User: The target is the HigA family addiction module antidote protein from Acetobacteraceae.

Target sequence: MTKPRIRTHPGEVLLEEFMRPLALSANALARDLAVPPNRITAIINPVAPRSITPDTALRLSRYFGTTPEFWMNLQAAHDLSKAQAESAERIAAEVQPRAA

Starting minibinder: SKSKLHIKLELKLSMAEQMVKKLKAEGADEKDIKATEKIIEVLNPIIDRLNEIEEKIEALENQ

All structures and outcomes here are computed predictions, unverified by experiment.

With the binder's lysine 4 to alanine and glutamate 17 to arginine, is binding tightened or loosened?

Advisor: Greatly loosened, by the look of the prediction, with no reliable pose. Both swaps lie in helix 1. Binder Lys4 only grazes the target, but binder Glu17 forms a salt bridge with target Arg7, which an arginine would probably repel. The starting design remains the current lead.

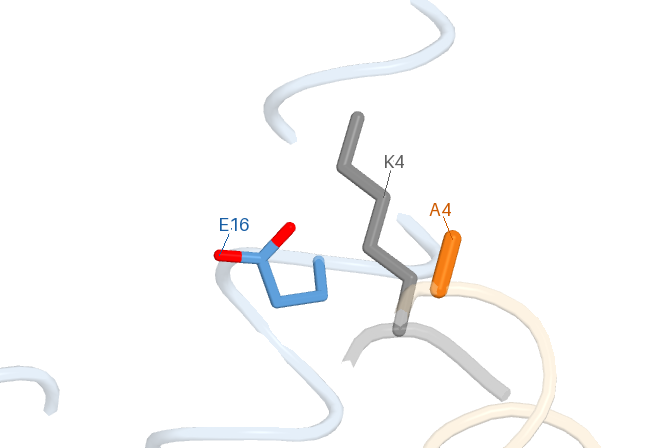
Lysine 4 to alanine near target Glu16, overlaid on the earlier pose, with the old side chain gray, the new orange and the target blue. These views use one predicted model apiece and draw its polar contacts as dashes; a bond that most other predictions lack is treated as absent in the text.

User: Explain how glutamate 10 to serine, glutamate 17 to aspartate and isoleucine 47 to glutamate change binding.

Advisor: They erode predicted binding severely, leaving no dependable pose. In the current lead, Glu10 pairs with target Arg5 and Arg7, the binder's Glu17 also pairs with that Arg7, and Ile47 in helix 2 rests against target Arg5. Disturbing all these arginine contacts together is plausibly too much.

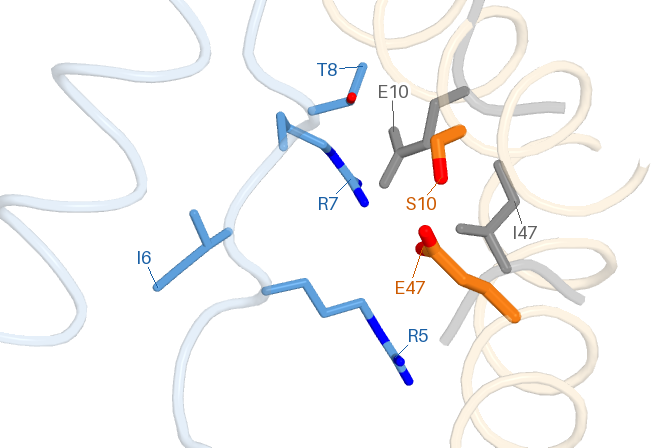
Glutamate 10 to serine and isoleucine 47 to glutamate, beside target Arg5 and Arg7.

User: Rate isoleucine 7 to aspartate with glutamate 17 to aspartate: helps, hurts, or neutral?

Advisor: Hurts badly, in the prediction, and the binder cannot be placed with confidence. Its Ile7, in helix 1, lies against target Glu12, Val13 and Glu16, an unwelcoming setting for another acid. The shorter binder Asp17 may also struggle to reach target Arg7.

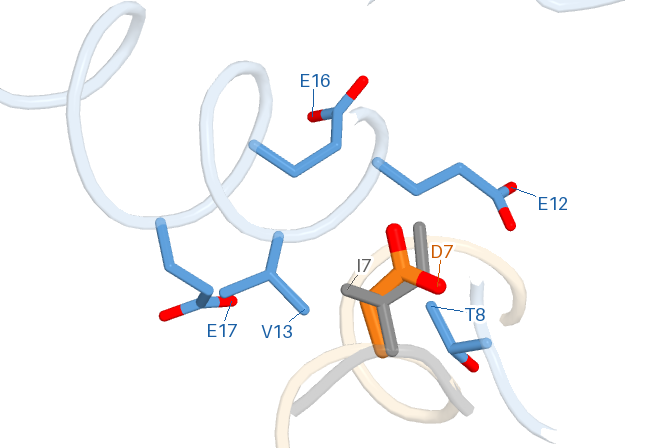
Isoleucine 7 to aspartate, overlaid on the earlier pose near target Glu12, Val13 and Glu16.

User: Say what lysine 2 to arginine, lysine 8 to histidine and asparagine 44 to histidine do to the interaction.

Advisor: Nothing notable; the predicted interaction holds. In the binder's opening loop, Arg2 keeps the bonds to target Glu12 and the Ile6 backbone, though not to Thr8. Binder His8 replaces a salt bridge to target Glu17 with a hydrogen bond and packing, while His44 in helix 2 preserves the hydrogen bond to target Arg5. These swaps are not carried forward.

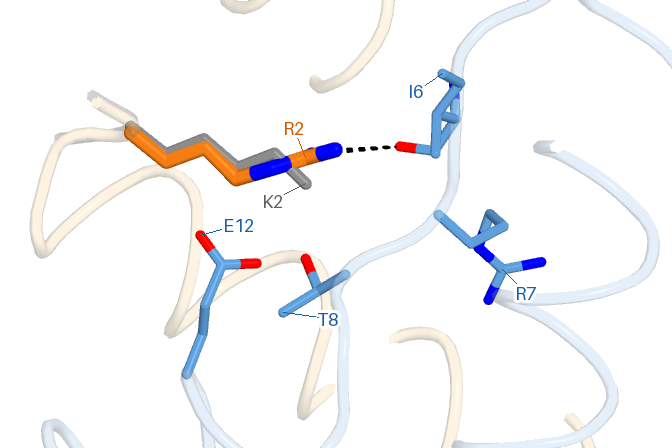
Lysine 2 to arginine, beside target Ile6, Thr8 and Glu12.

User: With lysine 4 to arginine, glutamate 10 to leucine and glutamate 17 to leucine, is binding tightened or loosened?

Advisor: Loosened, as modelled, and the pose changes. The leucines cannot replace the salt bridges to target Arg5 and Arg7, and binder Leu10 ends up against target Phe70. Binder Arg4 gains a salt bridge to target Glu17, apparently too little to compensate.

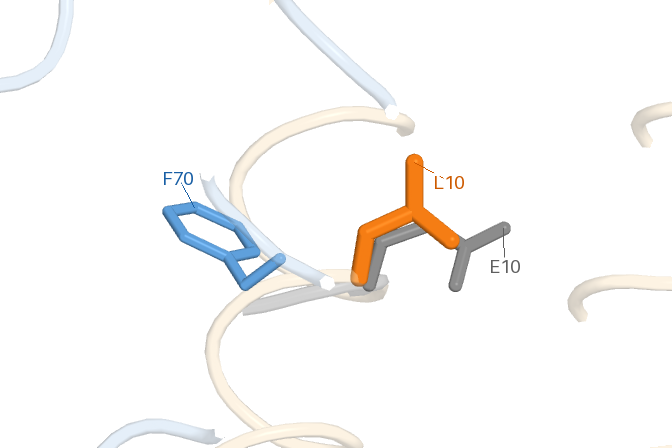
Glutamate 10 to leucine near target Phe70, with the old binder overlaid on the new pose.

User: Briefly, how do lysine 4 to arginine, isoleucine 7 to phenylalanine and asparagine 44 to glutamine change binding?

Advisor: They sharply erode predicted binding, and no trustworthy pose emerges. A ring may be too bulky where binder Ile7 meets the target helix around Val13, and the longer Gln44 may misplace the hydrogen bond to target Arg5. This trial cannot separate those possibilities.

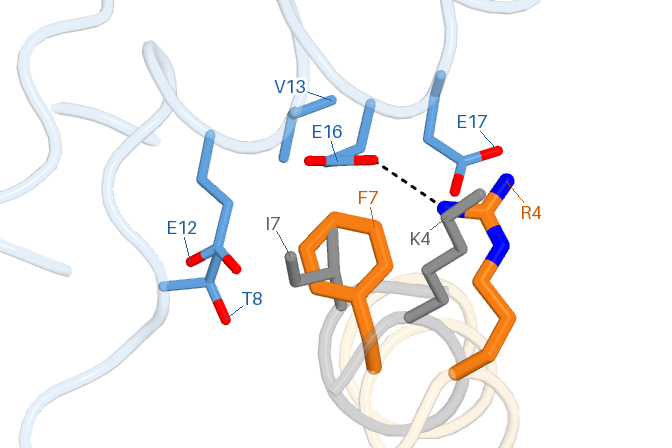
Isoleucine 7 to phenylalanine and lysine 4 to arginine, near target Glu12, Val13 and Glu16.

User: Rate lysine 2 to glutamine, glutamate 17 to tryptophan and lysine 21 to proline.

Advisor: They hurt predicted binding. Binder Gln2 still hydrogen bonds to the target but loses the salt bridge to its Glu12, and Trp17 gives up target Arg7 without finding another partner. Binder Gln18 also loses its bond to the target's Phe70 backbone, perhaps because proline distorts helix 1 nearby.

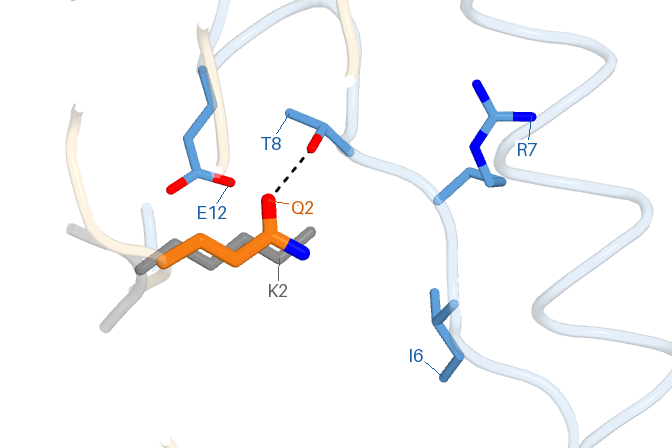
Lysine 2 to glutamine, beside target Thr8 and Glu12.

User: What do isoleucine 7 to threonine, asparagine 44 to aspartate and asparagine 51 to glutamate do to the interaction?

Advisor: They loosen the modelled interaction. In helix 2, Asp44 gains a salt bridge to target Arg5, and Glu51 still leans on that arginine. Binder Thr7 hydrogen bonds to target Glu12 but no longer packs against Val13 and Glu16, a loss that may outweigh the new polar contacts.

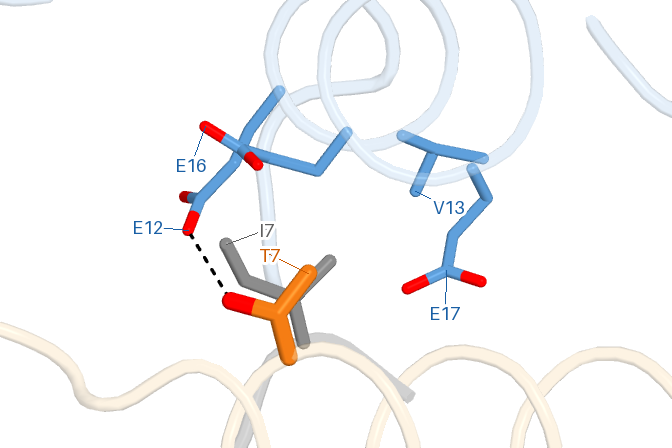
Isoleucine 7 to threonine, beside target Glu12, Val13 and Glu16.

User: With glutamate 10 to tyrosine and asparagine 51 to glutamine, is binding tightened or loosened?

Advisor: Loosened, going by the prediction. Binder Tyr10 lies against target Arg7, Thr8 and Leu74 but forfeits the salt bridges, while binder Leu13 and Ser14 let go of that Arg7. Since Gln51 keeps its contact with target Arg5, the missing acid is the likelier cause.

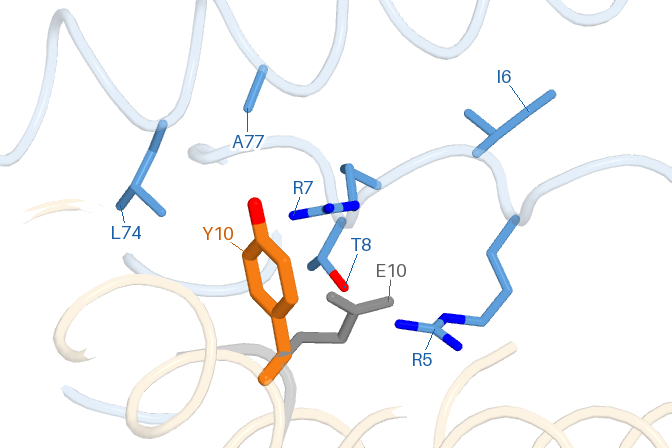
Glutamate 10 to tyrosine, among target Arg5, Arg7, Thr8 and Leu74.

User: Explain how lysine 8 to glycine and asparagine 51 to aspartate change binding.

Advisor: They erode computed binding. Binder Gly8 cannot pair with target Glu17, and the bridge from binder Lys2 to target Glu12 also disappears, while Asp51 stays against target Arg5. Glycine may additionally make helix 1 less stable here.

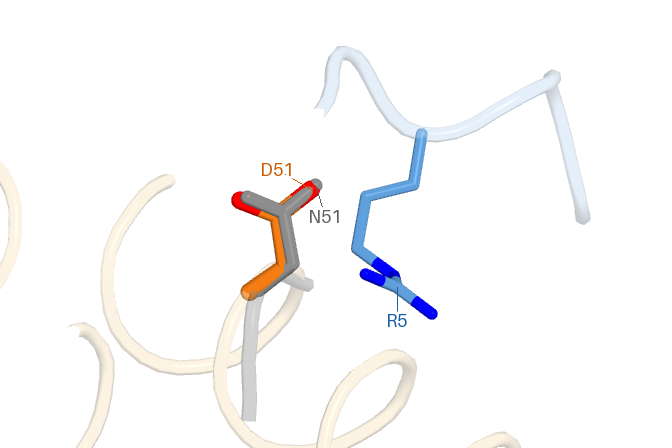
Asparagine 51 to aspartate, beside target Arg5.

User: Rate lysine 2 to leucine, lysine 8 to methionine and asparagine 51 to glutamine: helps, hurts, or neutral?

Advisor: Hurts, according to the model. Binder Leu2 has no lasting contact, Met8 touches target Glu17 without pairing charges, and Gln51 remains on target Arg5. The target's Glu12 and Glu17 seem to prefer positive partners.

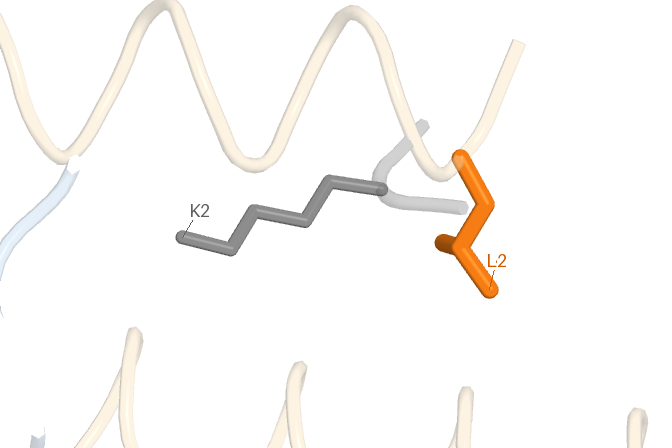
Lysine 2 to leucine, with the old binder overlaid on the new pose and no target residue close enough to draw.

User: Say what isoleucine 7 to valine, leucine 11 to phenylalanine and leucine 13 to valine do to the interaction.

Advisor: They tighten the predicted interaction, and this becomes the current lead. In helix 1, Phe11 keeps leucine's contacts with target Val13, Glu17 and Phe70 and also reaches Phe18. Binder Val7 adds target Thr8, and binder Val13 largely withdraws from target Arg7 while Glu10 gains contacts with that arginine and target Thr8. The ring plausibly fills a hydrophobic patch better, though no swap is tested alone.

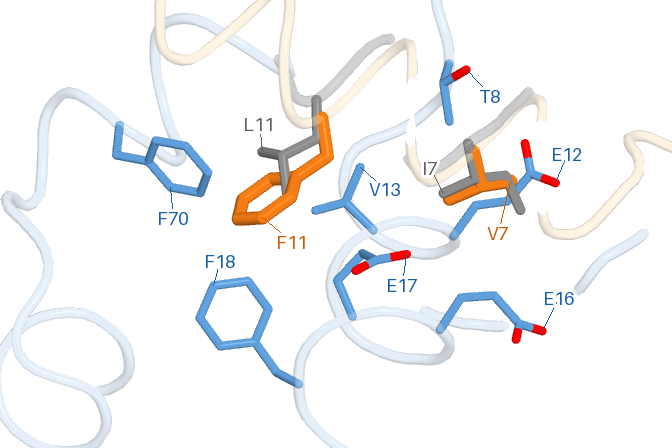
Isoleucine 7 to valine and leucine 11 to phenylalanine, near target Val13, Phe18 and Phe70.

User: With lysine 4 to histidine and phenylalanine 11 to arginine, is binding tightened or loosened?

Advisor: Much looser than the current lead, the model suggests, with no settled pose. Binder Lys4 only brushes target Glu16, so the likelier problem is putting a charge where Phe11 meets target Val13, Phe18 and Phe70.

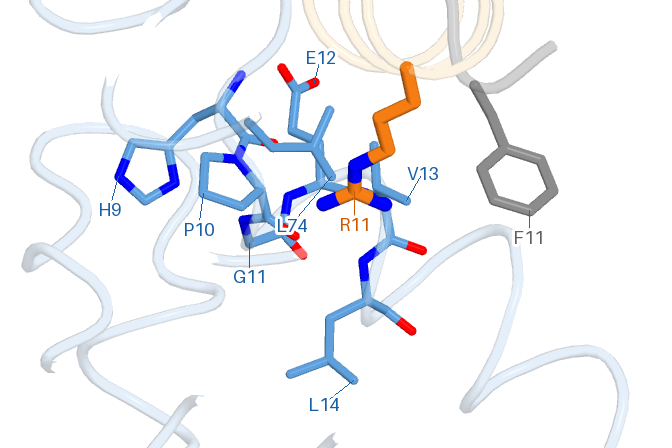
Phenylalanine 11 to arginine, overlaid on the earlier pose near target Val13, Leu14 and Leu74.

User: Explain how glutamine 18 to aspartate, valine 20 to alanine and lysine 22 to glutamine change binding.

Advisor: They boost predicted binding, and all three helix 1 swaps join the current lead. Binder Asp18 trades hydrogen bonds with target Asn73 and the Phe70 backbone for one with Thr67, which binder Gln22 just brushes. Position 20 makes no stable contact either way. Elsewhere, binder Lys4 gains a salt bridge to target Glu16, and Ser14 exchanges its bond to target Arg7 for packing against Phe70 and Leu74. The gain may come from this broader resettling.

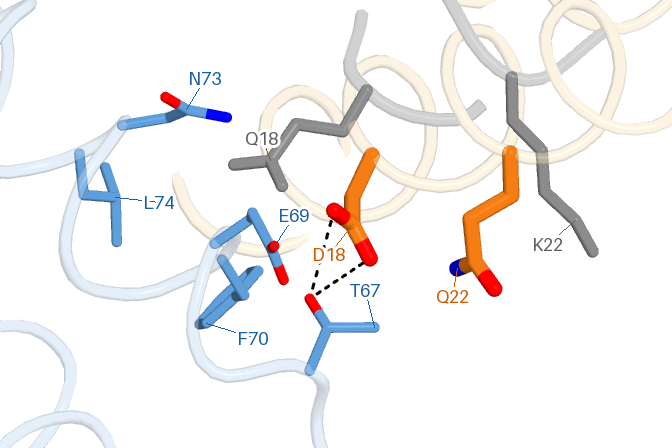
Glutamine 18 to aspartate and lysine 22 to glutamine, near target Thr67, Phe70 and Asn73.

User: Rate lysine 2 to arginine with serine 14 to glycine.

Advisor: The pair helps predicted binding and is carried forward. Binder Arg2 adds a salt bridge to target Glu12, which lysine no longer makes in this background. Gly14, in helix 1, has less contact with target Phe70 and Leu74, while binder Asp18 now packs against target Thr67, so the smaller residue may allow a closer fit. Arg2 also appears in an earlier neutral trial, and neither swap can take sole credit.

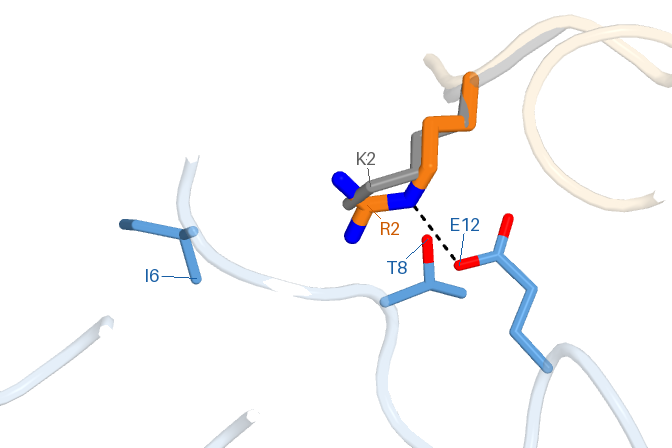
Lysine 2 to arginine, near target Ile6, Thr8 and Glu12.

User: What do glutamate 10 to histidine, phenylalanine 11 to leucine and aspartate 18 to histidine do to the interaction?

Advisor: They loosen it drastically in the prediction, leaving the pose uncertain. The binder gives up the acid facing target Arg5 and Arg7, the ring reaching target Phe18 and the acid bonded to target Thr67. Any of these could contribute.

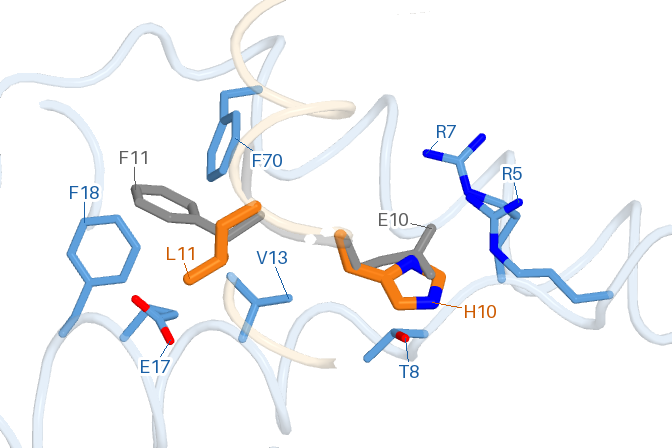
Phenylalanine 11 to leucine and glutamate 10 to histidine, overlaid on the earlier pose near target Arg5, Arg7, Phe18 and Phe70.

User: With lysine 8 to tyrosine and phenylalanine 11 to isoleucine, is binding tightened or loosened?

Advisor: Greatly loosened, as computed, and the pose shifts. Binder Tyr8 loses target Glu17, while Ile11 leaves target Phe18 and Phe70 for the patch around Glu12 and Glu16, which binder Val7 vacates. New polar contacts from binder Lys12 and Asp18 apparently cannot make up for the slippage.

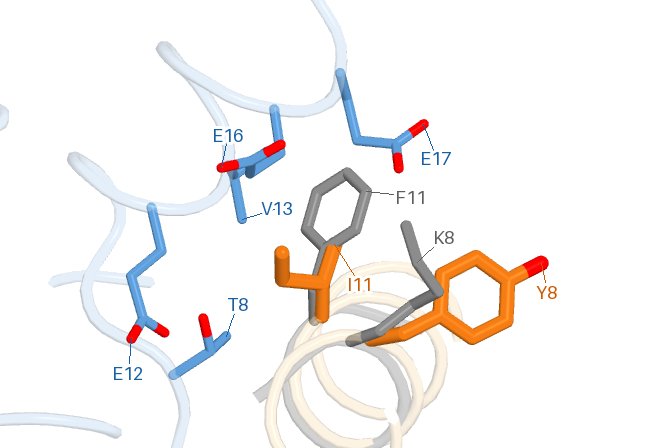
Phenylalanine 11 to isoleucine and lysine 8 to tyrosine near target Val13 and Glu17, with the old binder overlaid on the new pose.

User: Explain how arginine 2 to lysine, phenylalanine 11 to leucine and aspartate 18 to glutamine change binding.

Advisor: They erode predicted binding heavily, although each restores a starting residue. Binder Lys2 bonds to the target's Ile6 backbone instead of Glu12, and Gln18 to target Asn73 instead of Thr67. Binder Leu11 misses target Phe18 and Phe70. It reaches the latter in the starting design, so its fit probably depends on its neighbors.

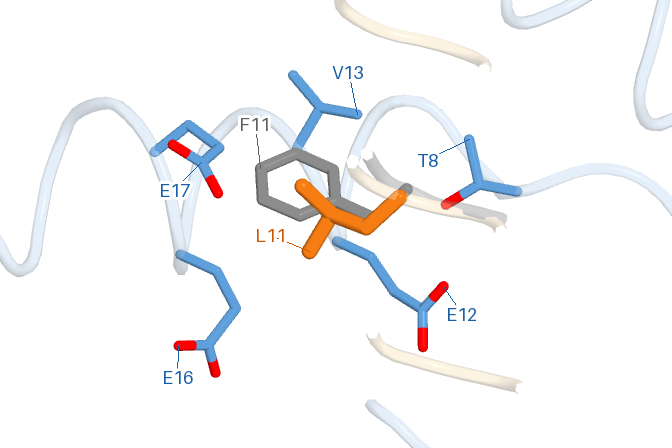
Phenylalanine 11 to leucine near target Glu12, Val13, Glu16 and Glu17, with the old binder overlaid on the new pose.

User: Rate arginine 2 to glycine, valine 7 to threonine and arginine 49 to phenylalanine: helps, hurts, or neutral?

Advisor: Hurts a great deal, by prediction. Binder Gly2 loses target Thr8 and Glu12, whereas Thr7 keeps valine's packing and adds a hydrogen bond to target Glu12. In helix 2, Phe49 loses only a glancing contact, but neighboring Asp48 releases target Thr2 and the Arg5 backbone. Losses in both the loop and helix 2 may explain the drop.

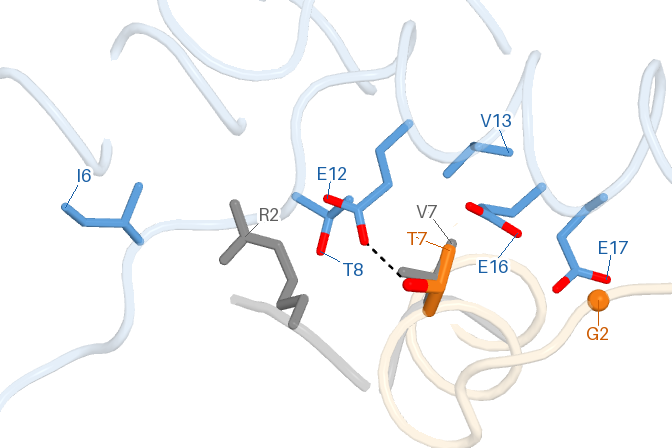
Valine 7 to threonine and arginine 2 to glycine, near target Thr8, Glu12 and Val13.

User: Which design is best overall?

Advisor: The current lead, which is predicted to bind far better than the start, in a confident pose. It carries lysine 2 to arginine, isoleucine 7 to valine, leucine 11 to phenylalanine, leucine 13 to valine, serine 14 to glycine, glutamine 18 to aspartate, valine 20 to alanine and lysine 22 to glutamine.

Its sequence: SRSKLHVKLEFKVGMAEDMAKQLKAEGADEKDIKATEKIIEVLNPIIDRLNEIEEKIEALENQ

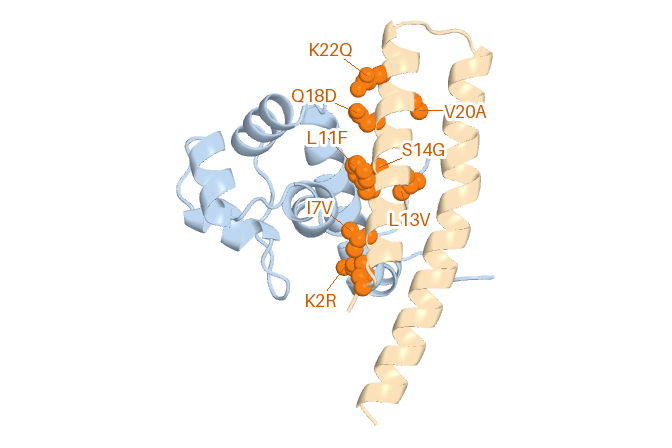
The whole final complex, with the target pale blue, the binder pale orange and side chains that differ from the start as orange spheres.

User: What does this target want from a binder?

Advisor: The predictions favor a hydrophobic center flanked by matched charges, though every trial combines swaps, so individual preferences are inferred. At the center, they favor an aromatic Phe11 against target Val13, Phe18 and Phe70, with a compact nonpolar residue at binder position 7.

The target's Arg5 and Arg7 call for acids, supplied by binder Glu10, Glu17 and Asp48, with binder Asn44, Ile47 and Asn51 also surrounding that Arg5. The target's Glu12, Glu16 and Glu17 call for positive partners, supplied by binder Arg2, Lys4 and Lys8. Near target Thr67 and Phe70, the favored design has a short hydrogen bond acceptor at position 18 and a tiny residue at 14.

The predictions disfavor designs that replace the binder's glutamates at 10 and 17, put an acid or a large ring at 7, exchange Phe11 for a charged or smaller side chain, or leave position 2 uncharged. Glycine and hydrophobic residues at position 8 also appear only in designs predicted to bind more weakly.